# An antibody Fv against ribosomal protein bS18 alanine N-acetyltransferase

The surface this antibody covers spans a short stretch of helix, several strands with both hydrophobic and charged side chains, and loops bearing arginines. It belongs to the [ribosomal protein bS18]-alanine N-acetyltransferase of Betaproteobacteria.

Target sequence: MQFSNFKEHDLSAIELIENEVHAYPWTRGNFLDSIKSSHTCLMMKLNEEIIGFSVMMFVLDECHLLNMSIKKSMQKKGHGSHFLKEMIQRARLAHSKTIYLEVRISNHAAIHLYDKYGFNEMSIRKDYYRAKEGREDAVLMGLVI

Starting Fv: VH: QVQLQESGPGLVKPSETLSLTCTVSGFSISDYDLHWVRQAPGKGLEWLGVIYNDGSTRYNTPFTSRLTISVDTSKNQFSLKLSSVTAADTAVYYCAREDQEYFLHWGQGTLVTVSS VL: EIVLTQSPDFQSVTPKEKVTITCRASQSIFKGLHWYQQKPDQSPKLLIKHAAILDSGIPSRFSGSGSGTDFTLTINSLEAEDAATYYCQQSFQFPFTFGQGTKLEIK

The predicted pose of the binder on its target:
């Protein structure tokens, strides 16, 4: 399992994963904004294949996990846990005290994963996410590290 | 280079429809969420609404019955229509591009006066 | 909706002084607050994003802090070109809202 930064020339592969796993995916513009803002843009590879990616923003002593996606065919195989552990370790090395993220309230699998690693619910962002029938709340979660 | 520019009539009669177009360059409108913000003379900024990259919209509560935001991807333009205007709708109107919840790129603004 | 209340509404300041502008949200907005500068007849200009991140090309005399409901924009040594109106904006919850503005003038 290898981790490396993704850049603009990787975005075709990154977007394929993003569009596969999210009903309302990040756009190319969103990814370009993160790259230009010097966010930590990581991809996870297995046997030279990109199987997942993440975007982290570091602000003072905080890490904000803006996106994490695992290729659909590679889900439910422990790769999400492995990637999350790597991201927590990178946040510690960057001297972060807290990691924050947002997740759809209906995304029970992701919430369960985050809870397993010690994330706690902090707040609700009402009607934050687009949904097929109106809007969906986001759960803001935090981990003290 | 990212640019946004508003265009449309500077004078609109009461009860009619205010119609503005924002022309963008340096990026594709299908890659970003695009907003309208206005500012009445001598007053603060007021968010009107957004059109998402997928064509769906969200409007500020007071405007839900009067506001339409739409896109023309072939012209790289998006537009605002505000119906049944009154003098209270006199303002400078800005289009803006959202970059992860903030507005880095704004148009120059265009003053629209509602007067008989 | 989330109301942002800035303080002060107006301040007359001397060059090289430290200036502090506050923004209070009616409920927690976490770090979803951004600061803009607007000079007469100009579009707003982004200064600070996500409460504390200085935008590229903005002078280092500007800084932002806060989380939750209380936020501060600081200009550490005011320059004449900083005379402007300053707005906070929240993006944590729709509708997006702006503070009423703080006008800074040079004495």

Every structure and binding effect we discuss is computed, and none is measured. Binder residues are marked HC for the heavy chain or LC for the light chain, and unmarked residues belong to the target. Numbering is sequential along each chain. We compare each mutant with the template, the best design so far, beginning with the starting Fv.

## HC Y32N

Can you say whether the binder attaches better after HC Y32N? No, it is predicted to attach less well.

HC Tyr32, in CDR-H1, rests against Gly29 of the helix, whereas asparagine finds no lasting contact. Among other shifts, the salt bridge from HC Arg97 to Asp33 disappears. Glycine leaves the helix backbone exposed, and a broad ring probably covers it better than a small amide.

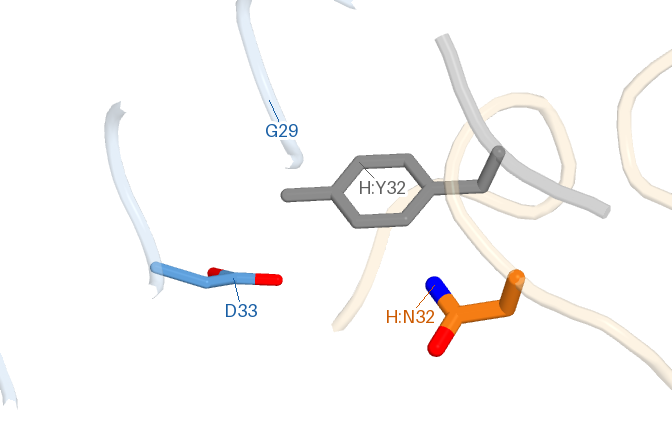
HC Y32N near target Gly29 and Asp33, with the old side chain gray, the new one orange and target residues blue. These views use one predicted model apiece and draw its polar contacts as dashes; a bond that most other predictions lack is treated as absent in the text.

## HC T57W

Does HC T57W weaken or strengthen the grip? Neither, the predicted grip is essentially unchanged.

HC Thr57, in CDR-H2, only grazes Arg135, and tryptophan makes no steady contact. The extra bulk apparently finds nothing to lie against.

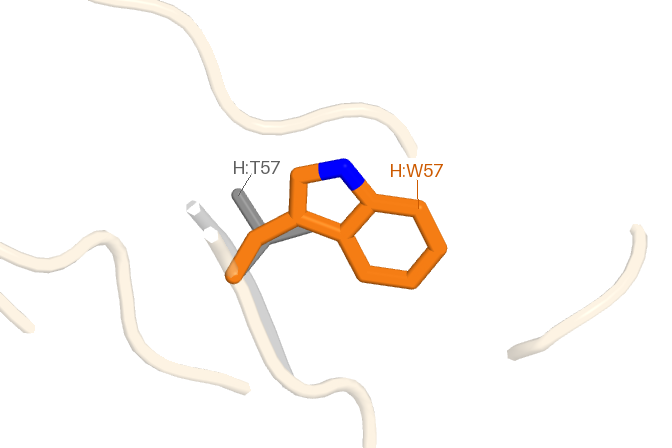
HC T57W, with no target residue near enough to draw.

## LC F92T

If we swap in LC F92T, does the binder hold on any differently? Yes, its modelled hold is far weaker.

At this CDR-L3 position, both residues lie against Arg125 and hydrogen-bond to it through their backbone. The contacts therefore do not explain the loss, though threonine may bury less surface.

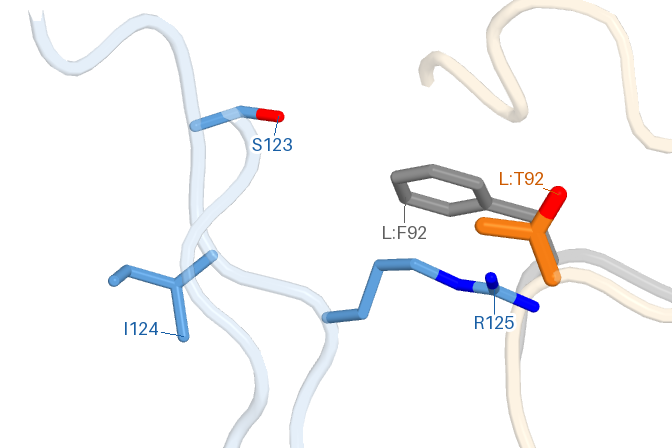
LC F92T beside target Ser123, Ile124 and Arg125.

## HC Y32L

Does the binder attach better with HC Y32L? No, its computed attachment is much poorer.

Leucine also gives up the contact with Gly29. HC Phe27 now touches that glycine, but HC Gln100 loses its hydrogen bond to the Asn30 backbone. With both a polar and an aliphatic replacement faring worse, we can infer that the tyrosine's shape matters.

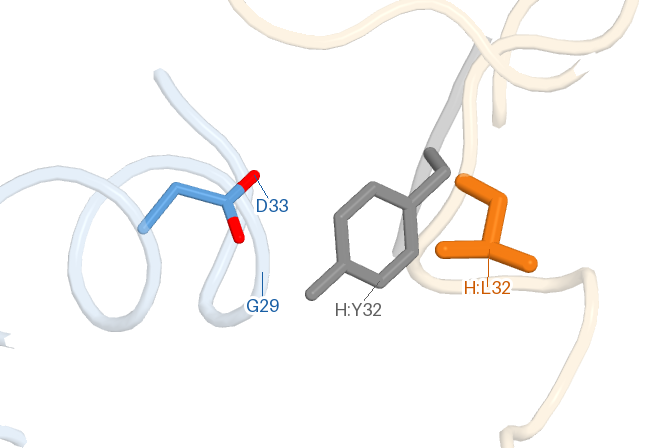
HC Y32L near target Gly29 and Asp33.

## HC Y52L

Would you expect HC Y52L to loosen or tighten the grip? It loosens the predicted grip greatly.

HC Tyr52, in CDR-H2, lies against Arg130 and Arg135 and hydrogen-bonds to the latter. Leucine scarcely reaches either, and HC Arg58 loses its bond to the Asp127 backbone. Aromatic rings suit arginine's flat guanidinium group, so losing both ring and hydroxyl is the likely cost.

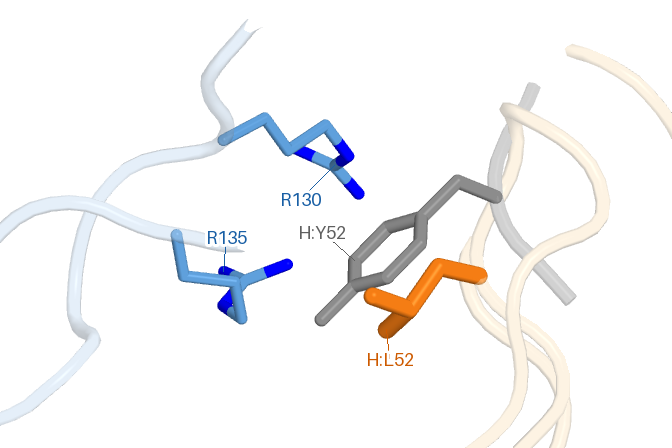
HC Y52L with target Arg130 and Arg135.

## HC E101R

With HC E101R in place, is the hold any different? Not really, it is predicted to be about the same.

HC Glu101, in CDR-H3, forms a salt bridge with Arg125 and a hydrogen bond to Tyr128. Arginine keeps only the latter. Meanwhile Asp33 loses its salt bridge with HC Arg97 and gains a hydrogen bond from HC Tyr102. These contacts leave it unclear why reversing the charge costs so little.

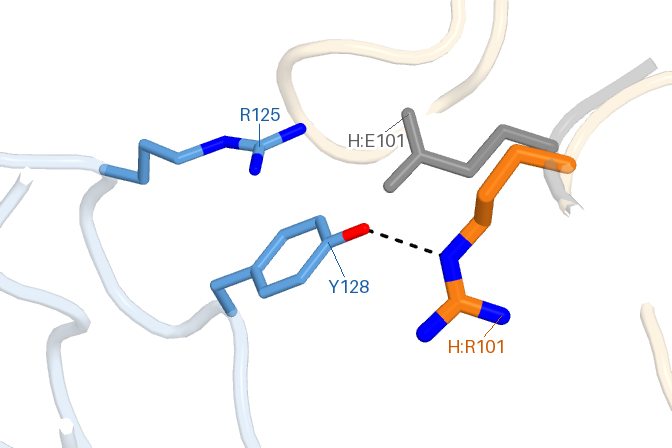
HC E101R with target Arg125 and Tyr128.

## HC D54W

Is attachment better after HC D54W? No, it is predicted to be far worse.

HC Asp54, in CDR-H2, makes a salt bridge with Arg130. The mutant cannot be placed reliably on the target, so we have no new contacts to read. Lost charge pairing, added bulk or both could be responsible.

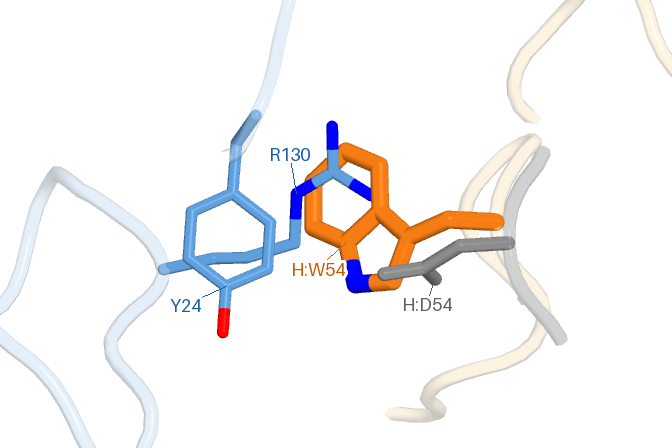
HC D54W laid onto the template's pose, near target Tyr24 and Arg130.

## HC S56G

Which way does HC S56G move the grip? Neither way, as the computed grip hardly changes.

HC Ser56, in CDR-H2, just brushes Arg130. Glycine loses that touch, and HC Asp99 stops resting on Asp33. The serine side chain seems to contribute little.

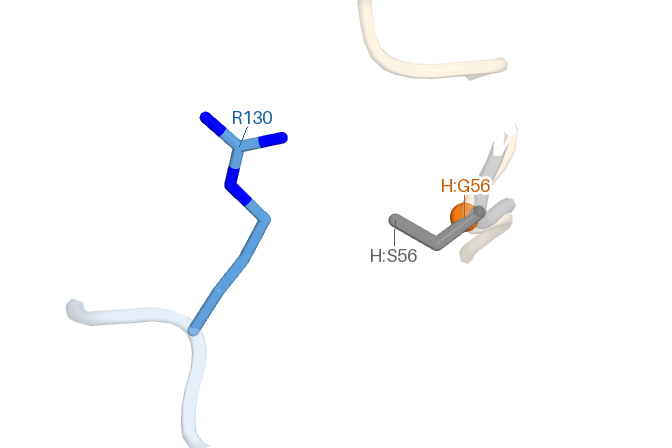
HC S56G near target Arg130.

## HC Q100F

If we bring in HC Q100F, does the hold change? Yes, the binder is predicted to hold on better.

HC Gln100, in CDR-H3, hydrogen-bonds to Ser34 and the Asn30 backbone. Phenylalanine trades those bonds for packing against Trp26, Asp33, Ser34 and His39, while HC Tyr32 gains hydrogen bonds to Asp33 and the Gly29 backbone. A site bordered by tryptophan and histidine plausibly prefers a flat ring to a flexible amide. This mutant becomes the template.

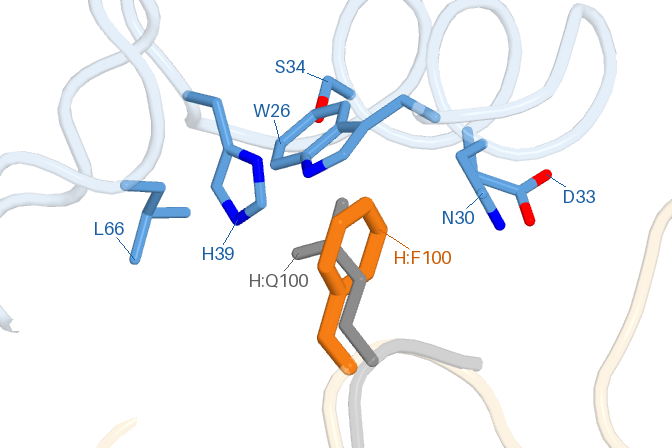
HC Q100F among target Trp26, Asn30, Asp33, Ser34 and His39.

## LC F96P

Does adding LC F96P make the binder attach better? Yes, the modelled attachment improves.

Neither residue at this CDR-L3 position steadily touches the target. Elsewhere, HC Asp31 gains a hydrogen bond to the Gly29 backbone, and HC Tyr52 stops packing against Arg135. The contacts give no direct explanation, although proline restricts the backbone and may favor a useful loop shape. We carry this substitution forward alongside HC Q100F.

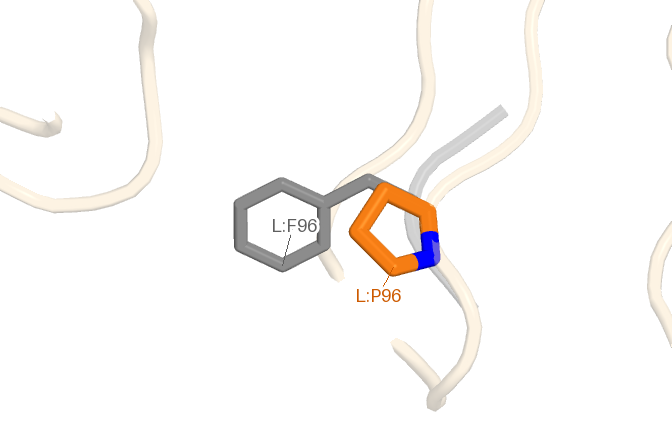
LC F96P, with no target residue close enough to show.

## LC A52S

Is the grip weaker or stronger with LC A52S? Neither, by prediction, so the template keeps alanine.

LC Ala52, in CDR-L2, sits against Leu60, while serine only skims Val59 and Leu60. This small hydrophobic contact appears to matter little.

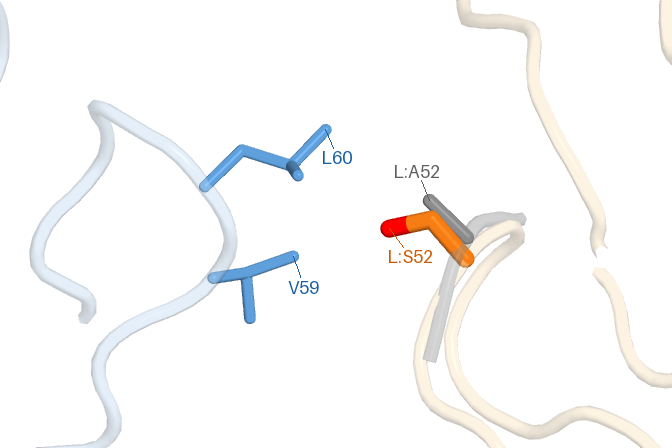
LC A52S beside target Val59 and Leu60.

## HC N53R

Suppose we swap in HC N53R: does the binder hold differently? Yes, its predicted hold falls sharply.

HC Asn53, in CDR-H2, hydrogen-bonds to Arg130. Arginine instead bonds to Thr27 and Asn30, but places its positive charge near Arg130, and HC Asp31 loses its contacts with Gly29. Repulsion and the disturbance to CDR-H1 probably outweigh the new bonds.

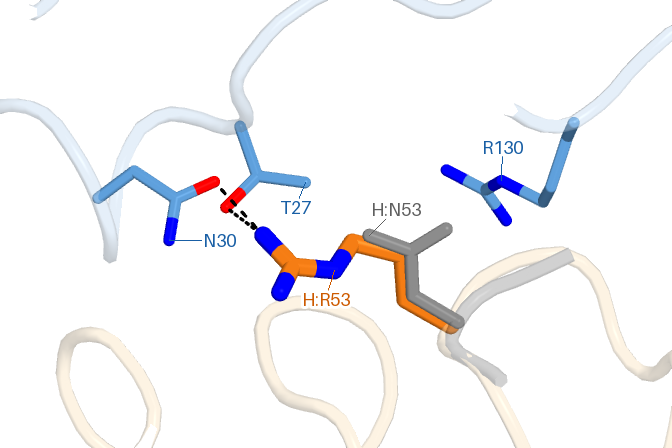
HC N53R with target Thr27, Asn30 and Arg130.

## LC Q93E

Will the binder attach better after LC Q93E? No, it is expected to attach about as before.

LC Gln93, in CDR-L3, has only a glancing contact with Lys126. Glutamate could in principle pair with that lysine, but no stable contact forms. A nearby opposite charge does not guarantee a salt bridge.

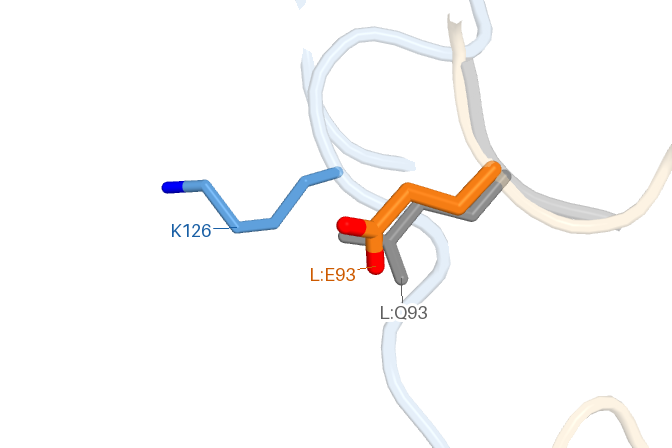
LC Q93E near target Lys126.

## LC K31V

Does LC K31V weaken the grip or strengthen it? It strengthens the predicted grip by a wide margin.

LC Lys31, in CDR-L1, forms a salt bridge with Glu62. Valine instead nestles against Val59 and His64. Glu62 finds a hydrogen bond from LC Ser67 in the framework, and LC Phe30 gains contacts with Met122 and Ser123. A compact hydrophobic side chain probably seats this loop better on the strands, while the glutamate still has a polar partner. The substitution joins the template.

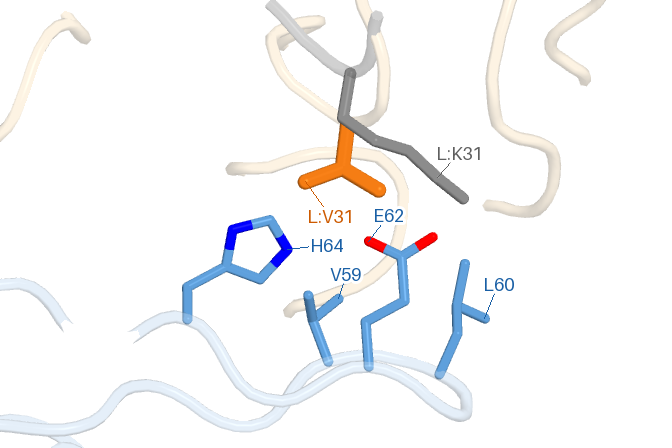
LC K31V among target Val59, Leu60, Glu62 and His64.

## HC F100H

If we put in HC F100H, does the binder hold on differently? Not really, the computed hold is similar, and phenylalanine stays.

Histidine preserves the packing against Trp26, Asn30, Asp33 and His39, and hydrogen-bonds to Ser34 and the Asn30 backbone as glutamine does. That the two rings fare alike suggests shape counts for more here than those bonds.

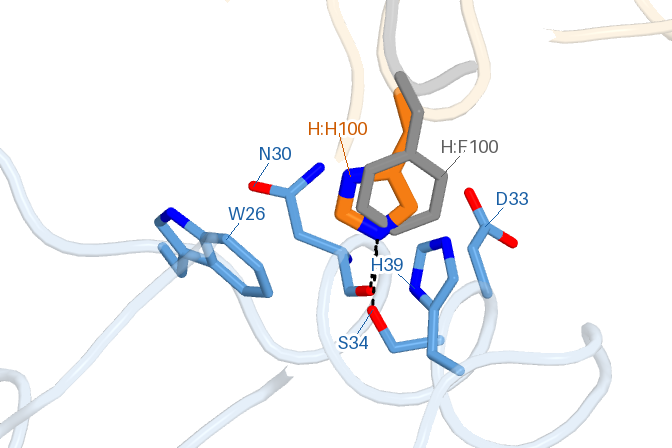
HC F100H among target Trp26, Asn30, Asp33, Ser34 and His39.

## LC I53L

Can you tell whether LC I53L improves attachment? It does not, as predicted attachment stays about level.

Both isomers at this CDR-L2 position lie against Met57 and Val59. LC Val31 loses its contact with Val59, and HC Tyr52 regains one with Arg135. The hydrophobic patch seems to accept either branching pattern.

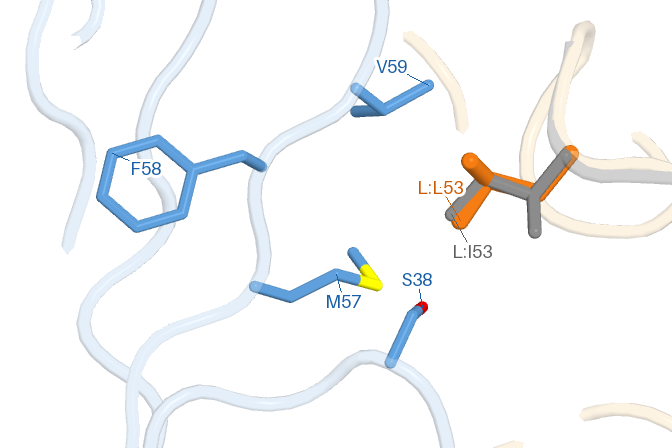
LC I53L near target Ser38, Met57, Phe58 and Val59.

## HC N53L

Does HC N53L tighten or slacken the grip? Neither, the modelled grip is much the same.

In the current template, HC Asn53 merely grazes Thr27. Leucine leans on Arg130, and HC Tyr52 again meets Arg135. Tolerance of a neutral replacement supports the inference that arginine's difficulty here lies in its charge or length.

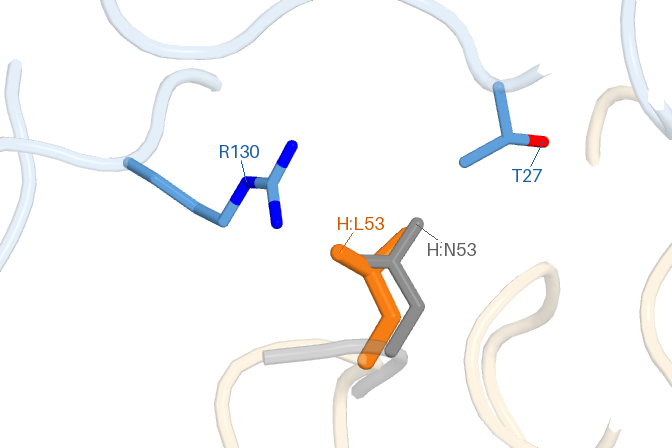
HC N53L with target Thr27 and Arg130.

## HC Q100F, LC F96P and LC K31V together

The best design of the series carries these three substitutions and is predicted to bind far better than the starting Fv.

Final Fv: VH: QVQLQESGPGLVKPSETLSLTCTVSGFSISDYDLHWVRQAPGKGLEWLGVIYNDGSTRYNTPFTSRLTISVDTSKNQFSLKLSSVTAADTAVYYCAREDFEYFLHWGQGTLVTVSS VL: EIVLTQSPDFQSVTPKEKVTITCRASQSIFVGLHWYQQKPDQSPKLLIKHAAILDSGIPSRFSGSGSGTDFTLTINSLEAEDAATYYCQQSFQFPPTFGQGTKLEIK

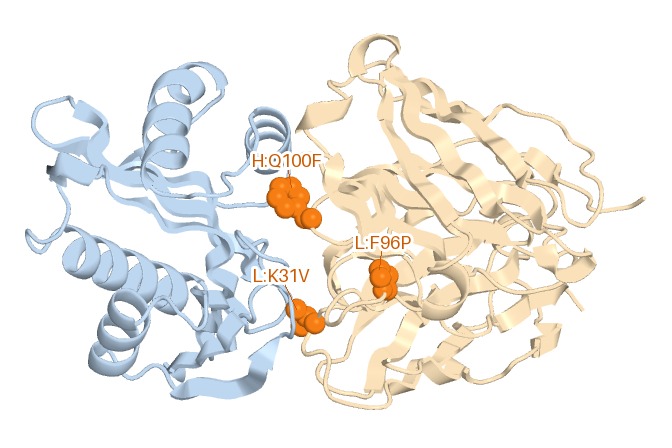
The whole final complex, with the target pale blue, the binder pale orange and the side chains that differ from the start as orange spheres.

So what does this target want from a binder? Around its helix, the predictions favor rings: tyrosine at HC 32 over Gly29, and phenylalanine or histidine at HC 100 against Trp26 and His39. Along its strands they favor hydrophobic side chains, with valine over lysine at LC 31, isoleucine or leucine at LC 53, and phenylalanine at LC 92 against Arg125. LC Phe30 also packs there, though no mutant tests it. Near Arg130 and Arg135 they favor keeping HC Tyr52 and the acidic HC Asp54. Proline at LC 96 appears to help indirectly.

The predictions argue against replacing the rings at HC 32, HC 52 and LC 92 with smaller side chains, and against tryptophan at HC 54 or arginine at HC 53 beside Arg130. The substitutions tried at the lightly touching HC 56, HC 57, LC 52 and LC 93 make little computed difference.